# Mutating a minibinder against FabZ

The target was the bacterial 3-hydroxyacyl-[acyl-carrier-protein] dehydratase FabZ.

Target sequence: MSDIMDIQEILTYLPQRYPILMIDKVIKIVPGKSIVALKNVTVNEPYFLGHFPGNPIMPGVLILETMAQATGILALHANRENKEGFLYLFAGIDEARFKKPVVPGDQLLIEAEVLKVKGNVWKCKVIAKVGNELACEAILMGAGRKC

Starting binder sequence: GRRRRRRRRRAFDMMLGMLGLIFKAFGGKKFGEKVMKQVESLAPVFLKENPTREEMEKAIEKVVEKAMGGKDEELAYTLRIYLTLMATYFRASS

Predicted complex (target, then binder):
Amino acid sequence: MSDIMDIQEILTYLPQRYPILMIDKVIKIVPGKSIVALKNVTVNEPYFLGHFPGNPIMPGVLILETMAQATGILALHANRENKEGFLYLFAGIDEARFKKPVVPGDQLLIEAEVLKVKGNVWKCKVIAKVGNELACEAILMGAGRKC
Amino acid sequence: GRRRRRRRRRAFDMMLGMLGLIFKAFGGKKFGEKVMKQVESLAPVFLKENPTREEMEKAIEKVVEKAMGGKDEELAYTLRIYLTLMATYFRASS
């Protein structure tokens, strides 16, 4: 599968930078409908120092952050003619479920699908996978806001 | 200047909102609201010009302590991590 967006293009969409930026690459995007993005999870990530000593597991908070960034790319890409004038503000999480621990060496694949778009408000079903196994799922809502 | 300060304030507000929603999902509505209130108090330190690492670390630990209230140690650590990532961003962008 060919790359759709590398990190340089992602930086034109997402306002996040080091060290809060999580998404490494977008491998598929259907404008306004769905996105597949990835994060490589490595041993050098700072949160593994304390989560947990001797047992590195990616915090669920950061898995959700990664999923939210994927939805941000999808929304900003759909409005790319005007992306310079918008921020994507995360507005809600429903039905978050964590299934499998995510550890160094994993490639976290984020699949987001739009359930509803009303105005600048986006509602997405989002899942995070390692290989074929579900690590996390949630309903994420956010809004583009003119800035 | 003024434009830079506005962008930093907007980034802070965005992260505050997201953080509150995430922690509400893990710890319940009251916990999420408490986290949002405590983290909002970080704005003066996070948004000032040239904040030091030490200032931010001290402010973060105070917020984590106040938000704990006998709460889950895992949630306390993940709050600290999220705030540390925020602080790193705001120091780099100051």
């Amino acid at each position: 599968m060919s790359d759709i967006m590398d990190i340089q293009e992602i930086l034109t969409y997402l306002p996040q930078r080091y060290p809060i930026l999580m998404i490494d690459k977008v491998i598929k995007i259907v404008p306004g409908k769905s996105i597949v993005a990835l994060k490589n999870v490595t041993v050098n990530e700072p949160y593994f120092l304390g989560h947990f000593p001797g047992n590195p597991i990616m915090p669920g908070v950061l898995i959700l952050e990664t999923m939210a960034q994927a939805t941000g790319i999808l929304a900003l890409h759909a409005n790319r003619e005007n992306k310079e004038g918008f921020l994507y503000l995360f507005a809600g999480i429903d039905e978050a479920r964590f299934k499998k621990p995510v550890v160094p060496g994993d490639q976290l694949l984020i699949e987001a699908e739009v359930l509803k778009v009303k105005g600048n408000v986006w509602k997405c079903k989002v899942i995070a996978k390692v290989g074929n196994e579900l690590a996390c799922e949630a309903i994420l809502m956010g809004a583009g806001r003119k800035c | 200047g003024r434009r830079r300060r506005r962008r930093r304030r907007r980034a802070f507000d965005m992260m505050l909102g997201m953080l509150g929603l995430i922690f509400k999902a893990f710890g319940g509505k009251k916990f999420g609201e408490k986290v949002m209130k405590q983290v909002e108090s970080l704005a003066p330190v996070f948004l000032k010009e040239n904040p030091t690492r030490e200032e931010m670390e001290k402010a973060i630990e105070k917020v984590v302590e106040k938000a704990m209230g006998g709460k889950d140690e895992e949630l306390a650590y993940t709050l600290r991590i999220y705030l540390t990532l925020m602080a790193t961003y705001f120091r780099a962008s100051s």

Nothing was measured at the bench: all structures and all effects on binding were computed predictions.

## Round 1: arginine 10 to leucine, isoleucine 22 to arginine, phenylalanine 26 to isoleucine

Changing arginine 10 to leucine, isoleucine 22 to arginine and phenylalanine 26 to isoleucine, all in the binder's first helix, gave a predicted loss of affinity. Arg10 had rested against target Cys147, Ile22 against target Val61, and Phe26 against target Gly60, Val61 and Phe98. The mutant could not be placed reliably on FabZ, so its contacts were unknown.

A charged arginine beside a nonpolar valine was a plausible liability, but the mutations could not be judged separately. The starting design remained the template, the best design so far and the basis for the next round.

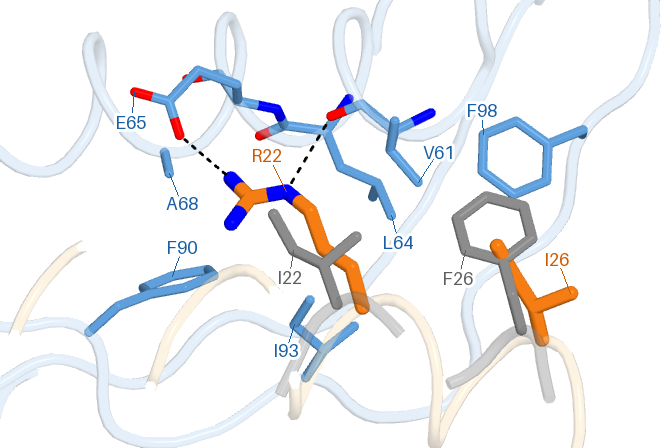
Binder isoleucine 22 to arginine and phenylalanine 26 to isoleucine, with old side chains in gray, new ones in orange, and target residues including Val61, Leu64 and Phe98 in blue. Each close-up shows one of several predicted models, with close polar atoms joined by dashes; a bond that most other predictions lack is treated as absent in the text.

## Round 2: tyrosine 77 to serine

Predicted affinity rose sharply on mutation of tyrosine 77 to serine in the binder's fourth helix. The tyrosine had hydrogen-bonded to the backbone of target Tyr47 and Gly50 and lain against Gly50 and His51. Serine only grazed the latter pair.

Farther along the helix, binder Ile81 gained contact with target Pro59 and binder Leu85 with target Pro46, while binder Tyr82 exchanged target Ile20 for Leu62. The bulky ring may have kept the helix from settling, at a cost greater than its hydrogen bonds repaid. The Ser77 design became the template.

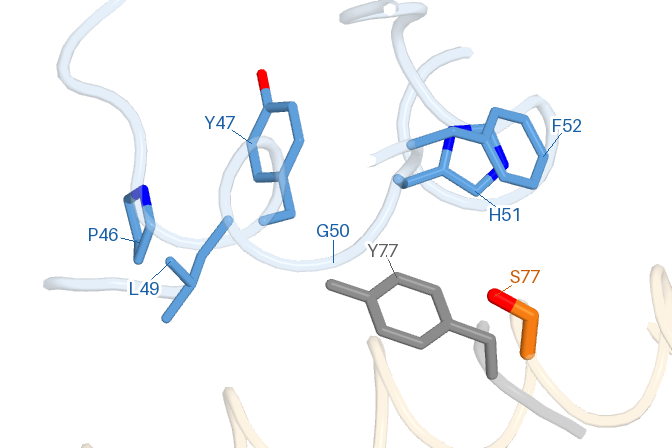
Binder tyrosine 77 to serine, beside target Tyr47, Gly50 and His51.

## Round 3: methionine 14 to alanine, methionine 18 to glutamate, phenylalanine 26 to tyrosine

Together, methionine 14 to alanine, methionine 18 to glutamate and phenylalanine 26 to tyrosine produced a large predicted loss. In the template's first helix, Met14 had touched target Pro15 and Gln16; Met18, target Glu65, Ala68, Phe90 and Ile93; and Phe26, target Val61 and Phe98.

No dependable bound structure emerged for the mutant. Alanine could have sacrificed packing, glutamate could have been repelled by target Glu65, and tyrosine could have brought a hydroxyl into nonpolar surroundings. This round did not distinguish among them, and none was kept.

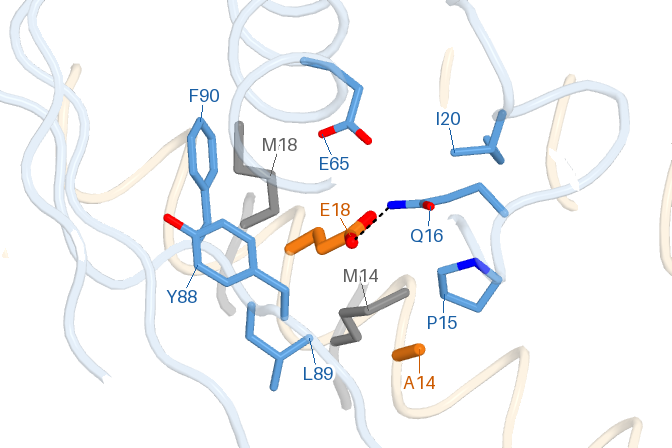
Binder methionine 18 to glutamate and methionine 14 to alanine, with target Pro15, Gln16, Glu65 and Phe90.

## Round 4: leucine 21 to asparagine

After mutation of leucine 21 to asparagine in the first helix, the binder was predicted to bind more weakly. Leucine had covered a target strand along Phe90, Ala91, Gly92 and Ile93. Asparagine reached the same stretch except for Ala91. Although similar in size, its amide probably gave up water without finding a compensating hydrogen bond. Leu21 stayed.

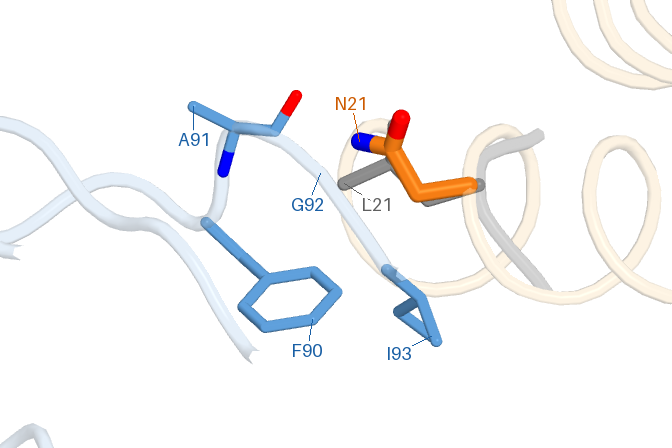
Binder leucine 21 to asparagine, against target Phe90, Ala91, Gly92 and Ile93.

## Round 5: phenylalanine 26 to tyrosine

Made alone, phenylalanine 26 to tyrosine caused predicted affinity to fall steeply. The binder's phenyl ring had nestled against target Val61 and Phe98, whereas the tyrosine variant had no trustworthy placement.

The only chemical difference was a hydroxyl, which suggested that the site lacked either room or a polar partner for it. This mutation could have sufficed for the loss in round 3, though that did not clear its companions there. The template was unchanged.

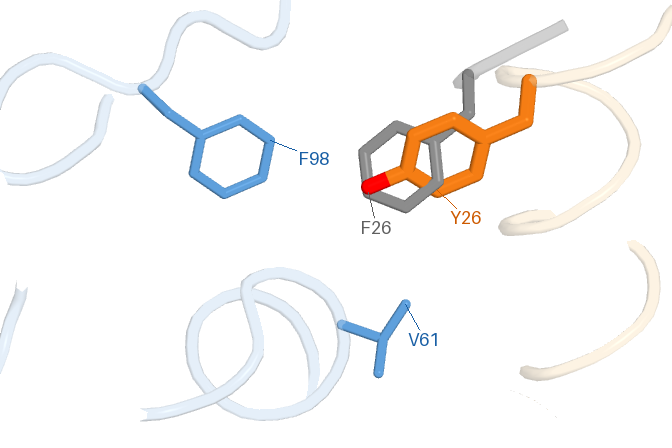
Binder phenylalanine 26 to tyrosine, near target Val61 and Phe98.

## Round 6: alanine 11 to methionine

A predicted gain followed the mutation of alanine 11 to methionine in the binder's first helix. Alanine had made no lasting contact with FabZ, but methionine reached Pro15 and Gln16 in a target loop. The long, flexible side chain apparently extended the interface onto a proline ring, a suitable partner for a nonpolar group. Met11 was carried forward.

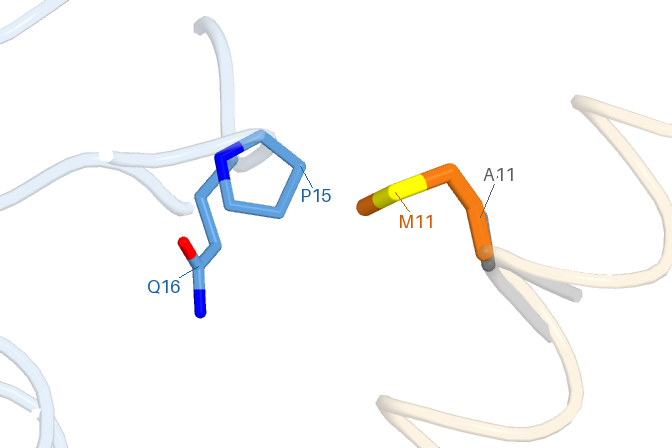
Binder alanine 11 to methionine, beside target Pro15 and Gln16.

## Round 7: methionine 18 to arginine

Methionine 18 to arginine, also in the first helix, lowered predicted affinity. Methionine had lain against target Glu65, Phe90 and Ile93. Arginine touched target Glu65, Ala68 and Phe90 and formed a salt bridge with the glutamate. Binder Phe23 gained target Val61, while binder Leu21 lost target Ile93.

The ion pair seemingly did not repay the cost of drawing a charge into a largely nonpolar site and loosening the packing around target Ile93. The template kept Met18.

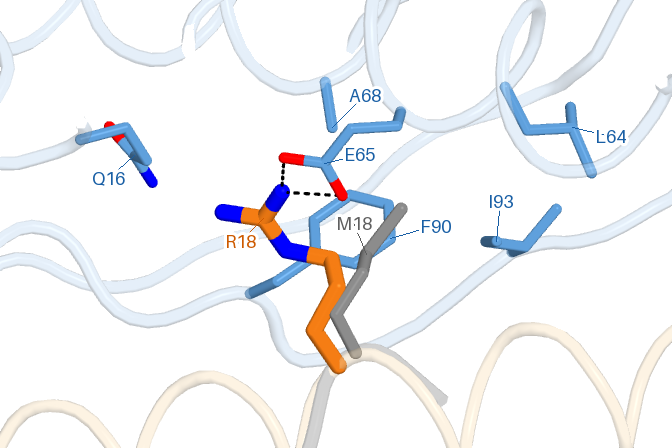
Binder methionine 18 to arginine, among target Glu65, Ala68, Phe90 and Ile93.

## Round 8: methionine 18 to threonine

The mutation of methionine 18 to threonine brought a predicted loss. Threonine retained target Phe90 but not Glu65 or Ile93, and binder Leu21 again parted from target Ile93. A short, β-branched residue offers less reach and suits a helix less well. Taken with arginine, this suggested that the position needed both length and nonpolar character, and methionine was retained.

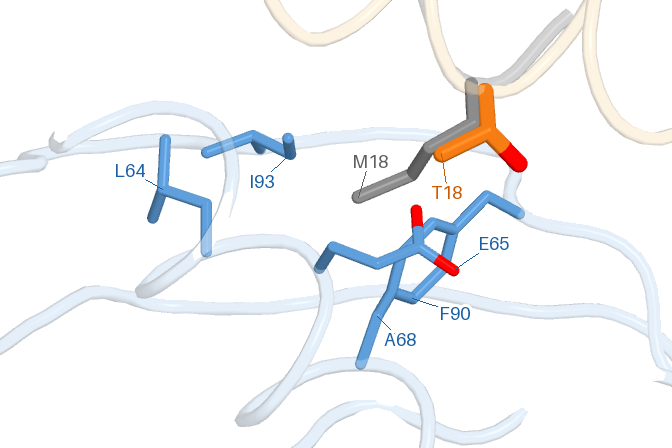
Binder methionine 18 to threonine, with target Glu65, Phe90 and Ile93.

## Round 9: threonine 78 to asparagine

With threonine 78 changed to asparagine in the fourth helix, the binder was predicted to bind more tightly. Threonine had simply leaned on target Val61. Asparagine preserved that contact and added hydrogen bonds to the backbone of target Gly60 and Val61. Elsewhere, binder Ile22 gained target Leu64 and binder Ile81 gained target Tyr47, while binder Leu85 left target Pro46 and Tyr47.

Unlike the amide at binder position 21, this one found backbone partners, which probably explained the difference. Asn78 entered the template.

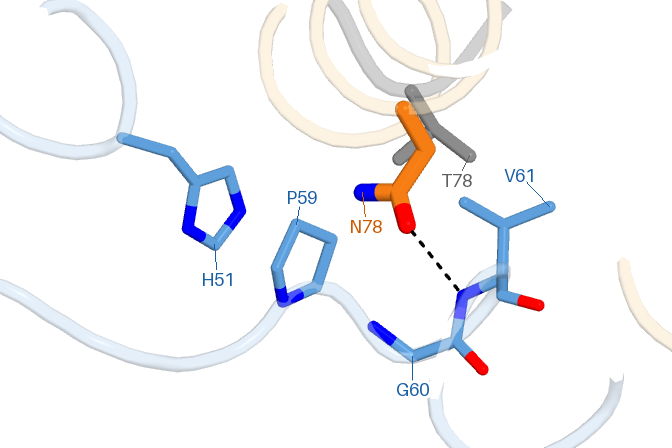
Binder threonine 78 to asparagine, next to target Pro59, Gly60 and Val61.

## Round 10: leucine 21 to alanine, phenylalanine 26 to tyrosine, tyrosine 82 to alanine

Leucine 21 to alanine, phenylalanine 26 to tyrosine and tyrosine 82 to alanine combined for a large predicted loss. Of the target strand that leucine had covered, Ala21 touched only Gly92. Tyr26 held target Phe98 but lost Val61 and Leu64. In the binder's fourth helix, Tyr82 had contacted target Val61, Leu62 and Glu65 and hydrogen-bonded to the glutamate; alanine preserved none of this.

Other contacts shifted, with binder Ile22 reaching target Ile93, for example, but the gains apparently fell short of compensating. Since Tyr26 alone had been very costly, the share due to either alanine was unclear. The template stood.

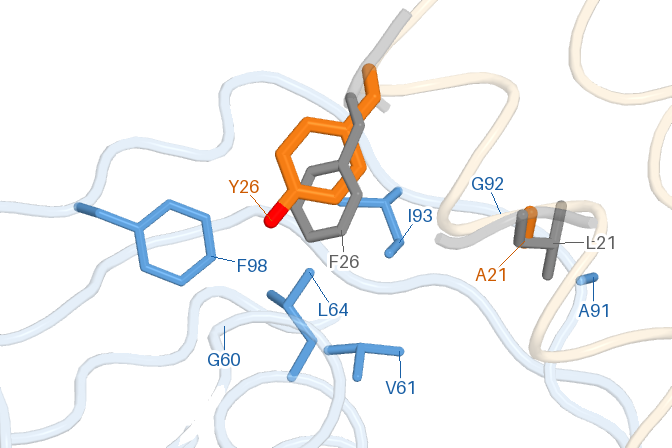
Binder leucine 21 to alanine and phenylalanine 26 to tyrosine, with target Val61, Leu64, Gly92 and Phe98.

## Round 11: leucine 21 to tyrosine

Predicted affinity fell when binder leucine 21 was changed to tyrosine. The ring still lay along target Phe90, Ala91 and Gly92, but missed Ile93. Extra bulk thus reached no new target residue, and leucine's branched aliphatic shape seemed the better match to the strand. The mutation was dropped.

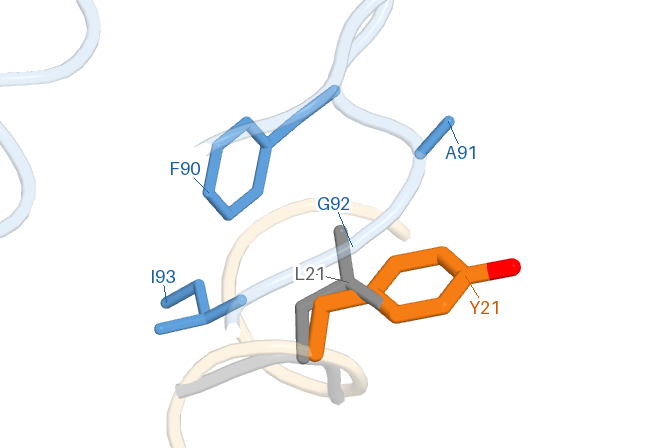
Binder leucine 21 to tyrosine, alongside target Phe90, Ala91, Gly92 and Ile93.

## Round 12: glycine 20 to alanine

Glycine 20 to alanine, in the binder's first helix, left predicted affinity about the same. Neither residue engaged the target consistently. Alanine generally stabilizes a helix relative to glycine, but no benefit showed here, and the template kept Gly20.

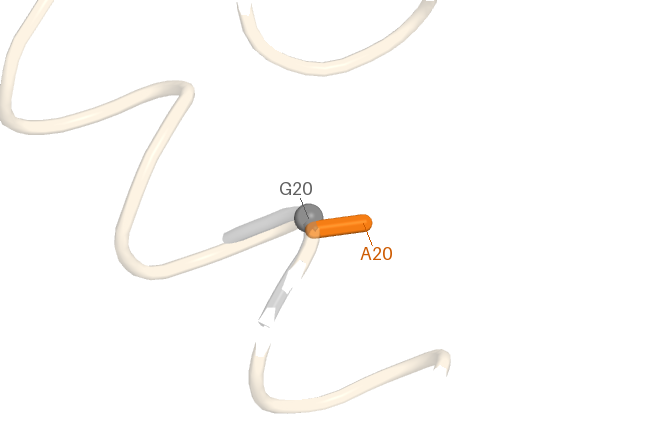
Binder glycine 20 to alanine, with no target residue near enough to be drawn.

## Round 13: isoleucine 22 to methionine

Predicted binding was essentially unchanged by isoleucine 22 to methionine in the first helix. Both side chains met target Val61 and Leu64, and a new contact between binder Phe23 and target Val61 brought no evident advantage. The patch appeared to accept either nonpolar shape. Ile22 remained.

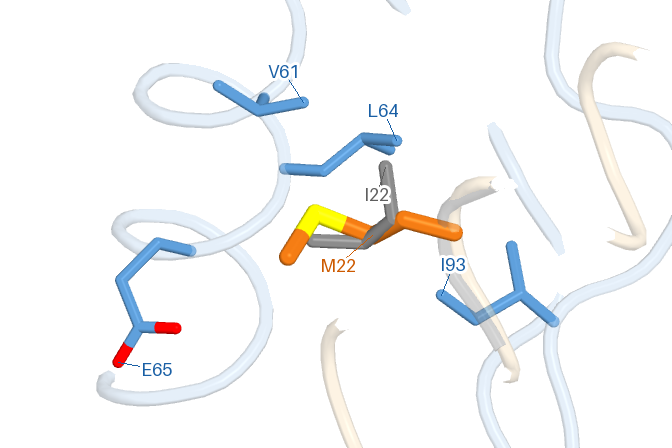
Binder isoleucine 22 to methionine, near target Val61, Leu64 and Ile93.

## Round 14: phenylalanine 26 to methionine, phenylalanine 31 to leucine, alanine 92 to leucine

Together, phenylalanine 26 to methionine, phenylalanine 31 to leucine and alanine 92 to leucine yielded a predicted gain. Met26 kept the ring's contacts with target Val61, Leu64 and Phe98 and added Gly60. Leu92, in the binder's fourth helix, reached target Tyr18, where alanine had found no stable partner. Position 31, in the second helix, had no persistent target contact before or after. Binder Tyr82 lost touch with target Leu62.

Flexible methionine may have fitted its site better, and Leu92 may have enlarged the buried surface, but no mutation was isolated. All three passed into the template.

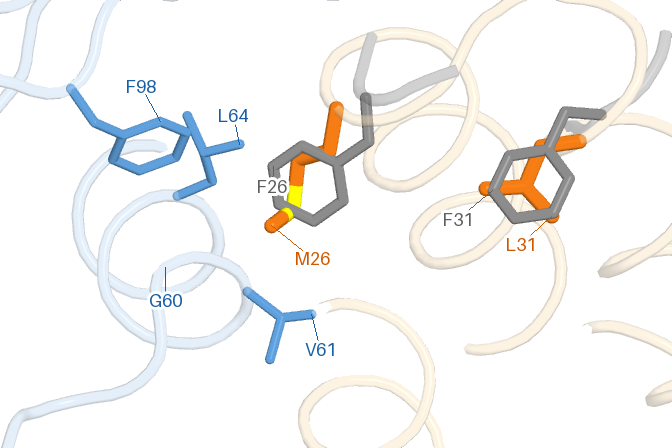
Binder phenylalanine 26 to methionine and phenylalanine 31 to leucine, with target Gly60, Val61, Leu64 and Phe98.

## Round 15: threonine 88 to isoleucine

Mutating threonine 88 to isoleucine in the binder's fourth helix made no appreciable difference to predicted affinity. Each β-branched side chain rested on target Pro19, suggesting that threonine already supplied what this contact needed. The template retained Thr88.

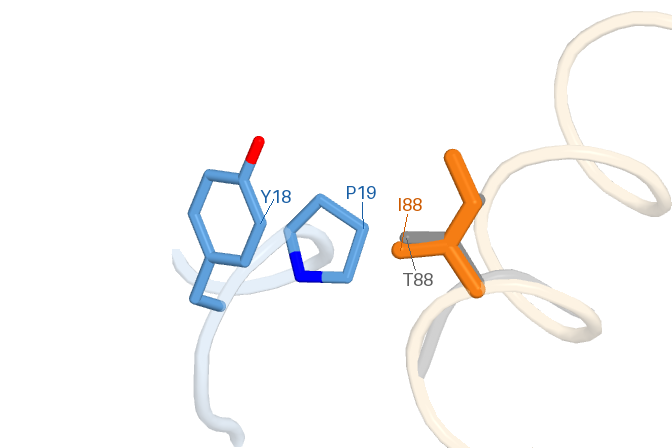
Binder threonine 88 to isoleucine, beside target Tyr18 and Pro19.

## The resulting design

The best design was the template from round 14, which was predicted to bind far more tightly than the start and had a confidently modelled interface. It carried alanine 11 to methionine, phenylalanine 26 to methionine, phenylalanine 31 to leucine, tyrosine 77 to serine, threonine 78 to asparagine and alanine 92 to leucine.

Final binder sequence: GRRRRRRRRRMFDMMLGMLGLIFKAMGGKKLGEKVMKQVESLAPVFLKENPTREEMEKAIEKVVEKAMGGKDEELASNLRIYLTLMATYFRLSS

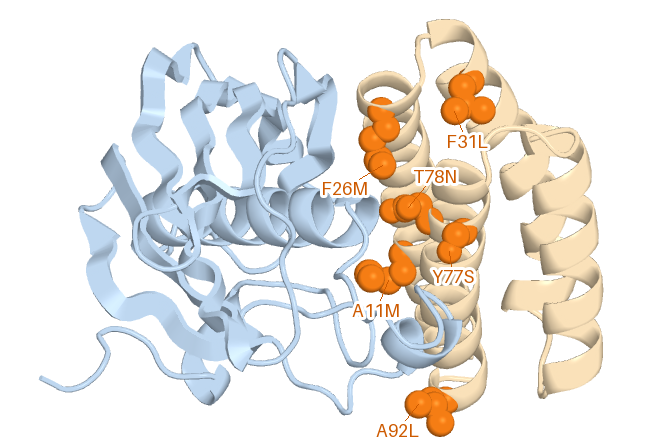
The whole final complex, with FabZ in pale blue, the binder in pale orange, and side chains that differ from the start as orange spheres.

## What the predictions favored against FabZ

The predictions favored a mostly nonpolar interface carried by the binder's first and fourth helices. On the first, methionines suited positions 11 and 14 beside target Pro15, and position 18 beside target Ala68 and Phe90. Leucine was the best residue tried at 21, over the target strand from Phe90 to Ile93. Around target Val61 and Leu64, binder position 22 accepted isoleucine or methionine, and position 26 phenylalanine or methionine.

On the fourth helix, the predictions favored a small serine at 77 and an asparagine at 78 that bonded to the target backbone. Binder Glu74 and Tyr82 hydrogen-bonded to target His51 and Glu65, respectively, while binder Ile81, Leu85 and Leu92 supplied nonpolar packing, although none of these was varied alone.

The binder residues to avoid were tyrosine at 26 or 77, asparagine or tyrosine at 21, and arginine or threonine at 18. A hydrogen bond or salt bridge was not sufficient in itself: the predictions favored a polar group where it found a partner without appearing to hinder the nonpolar fit around it.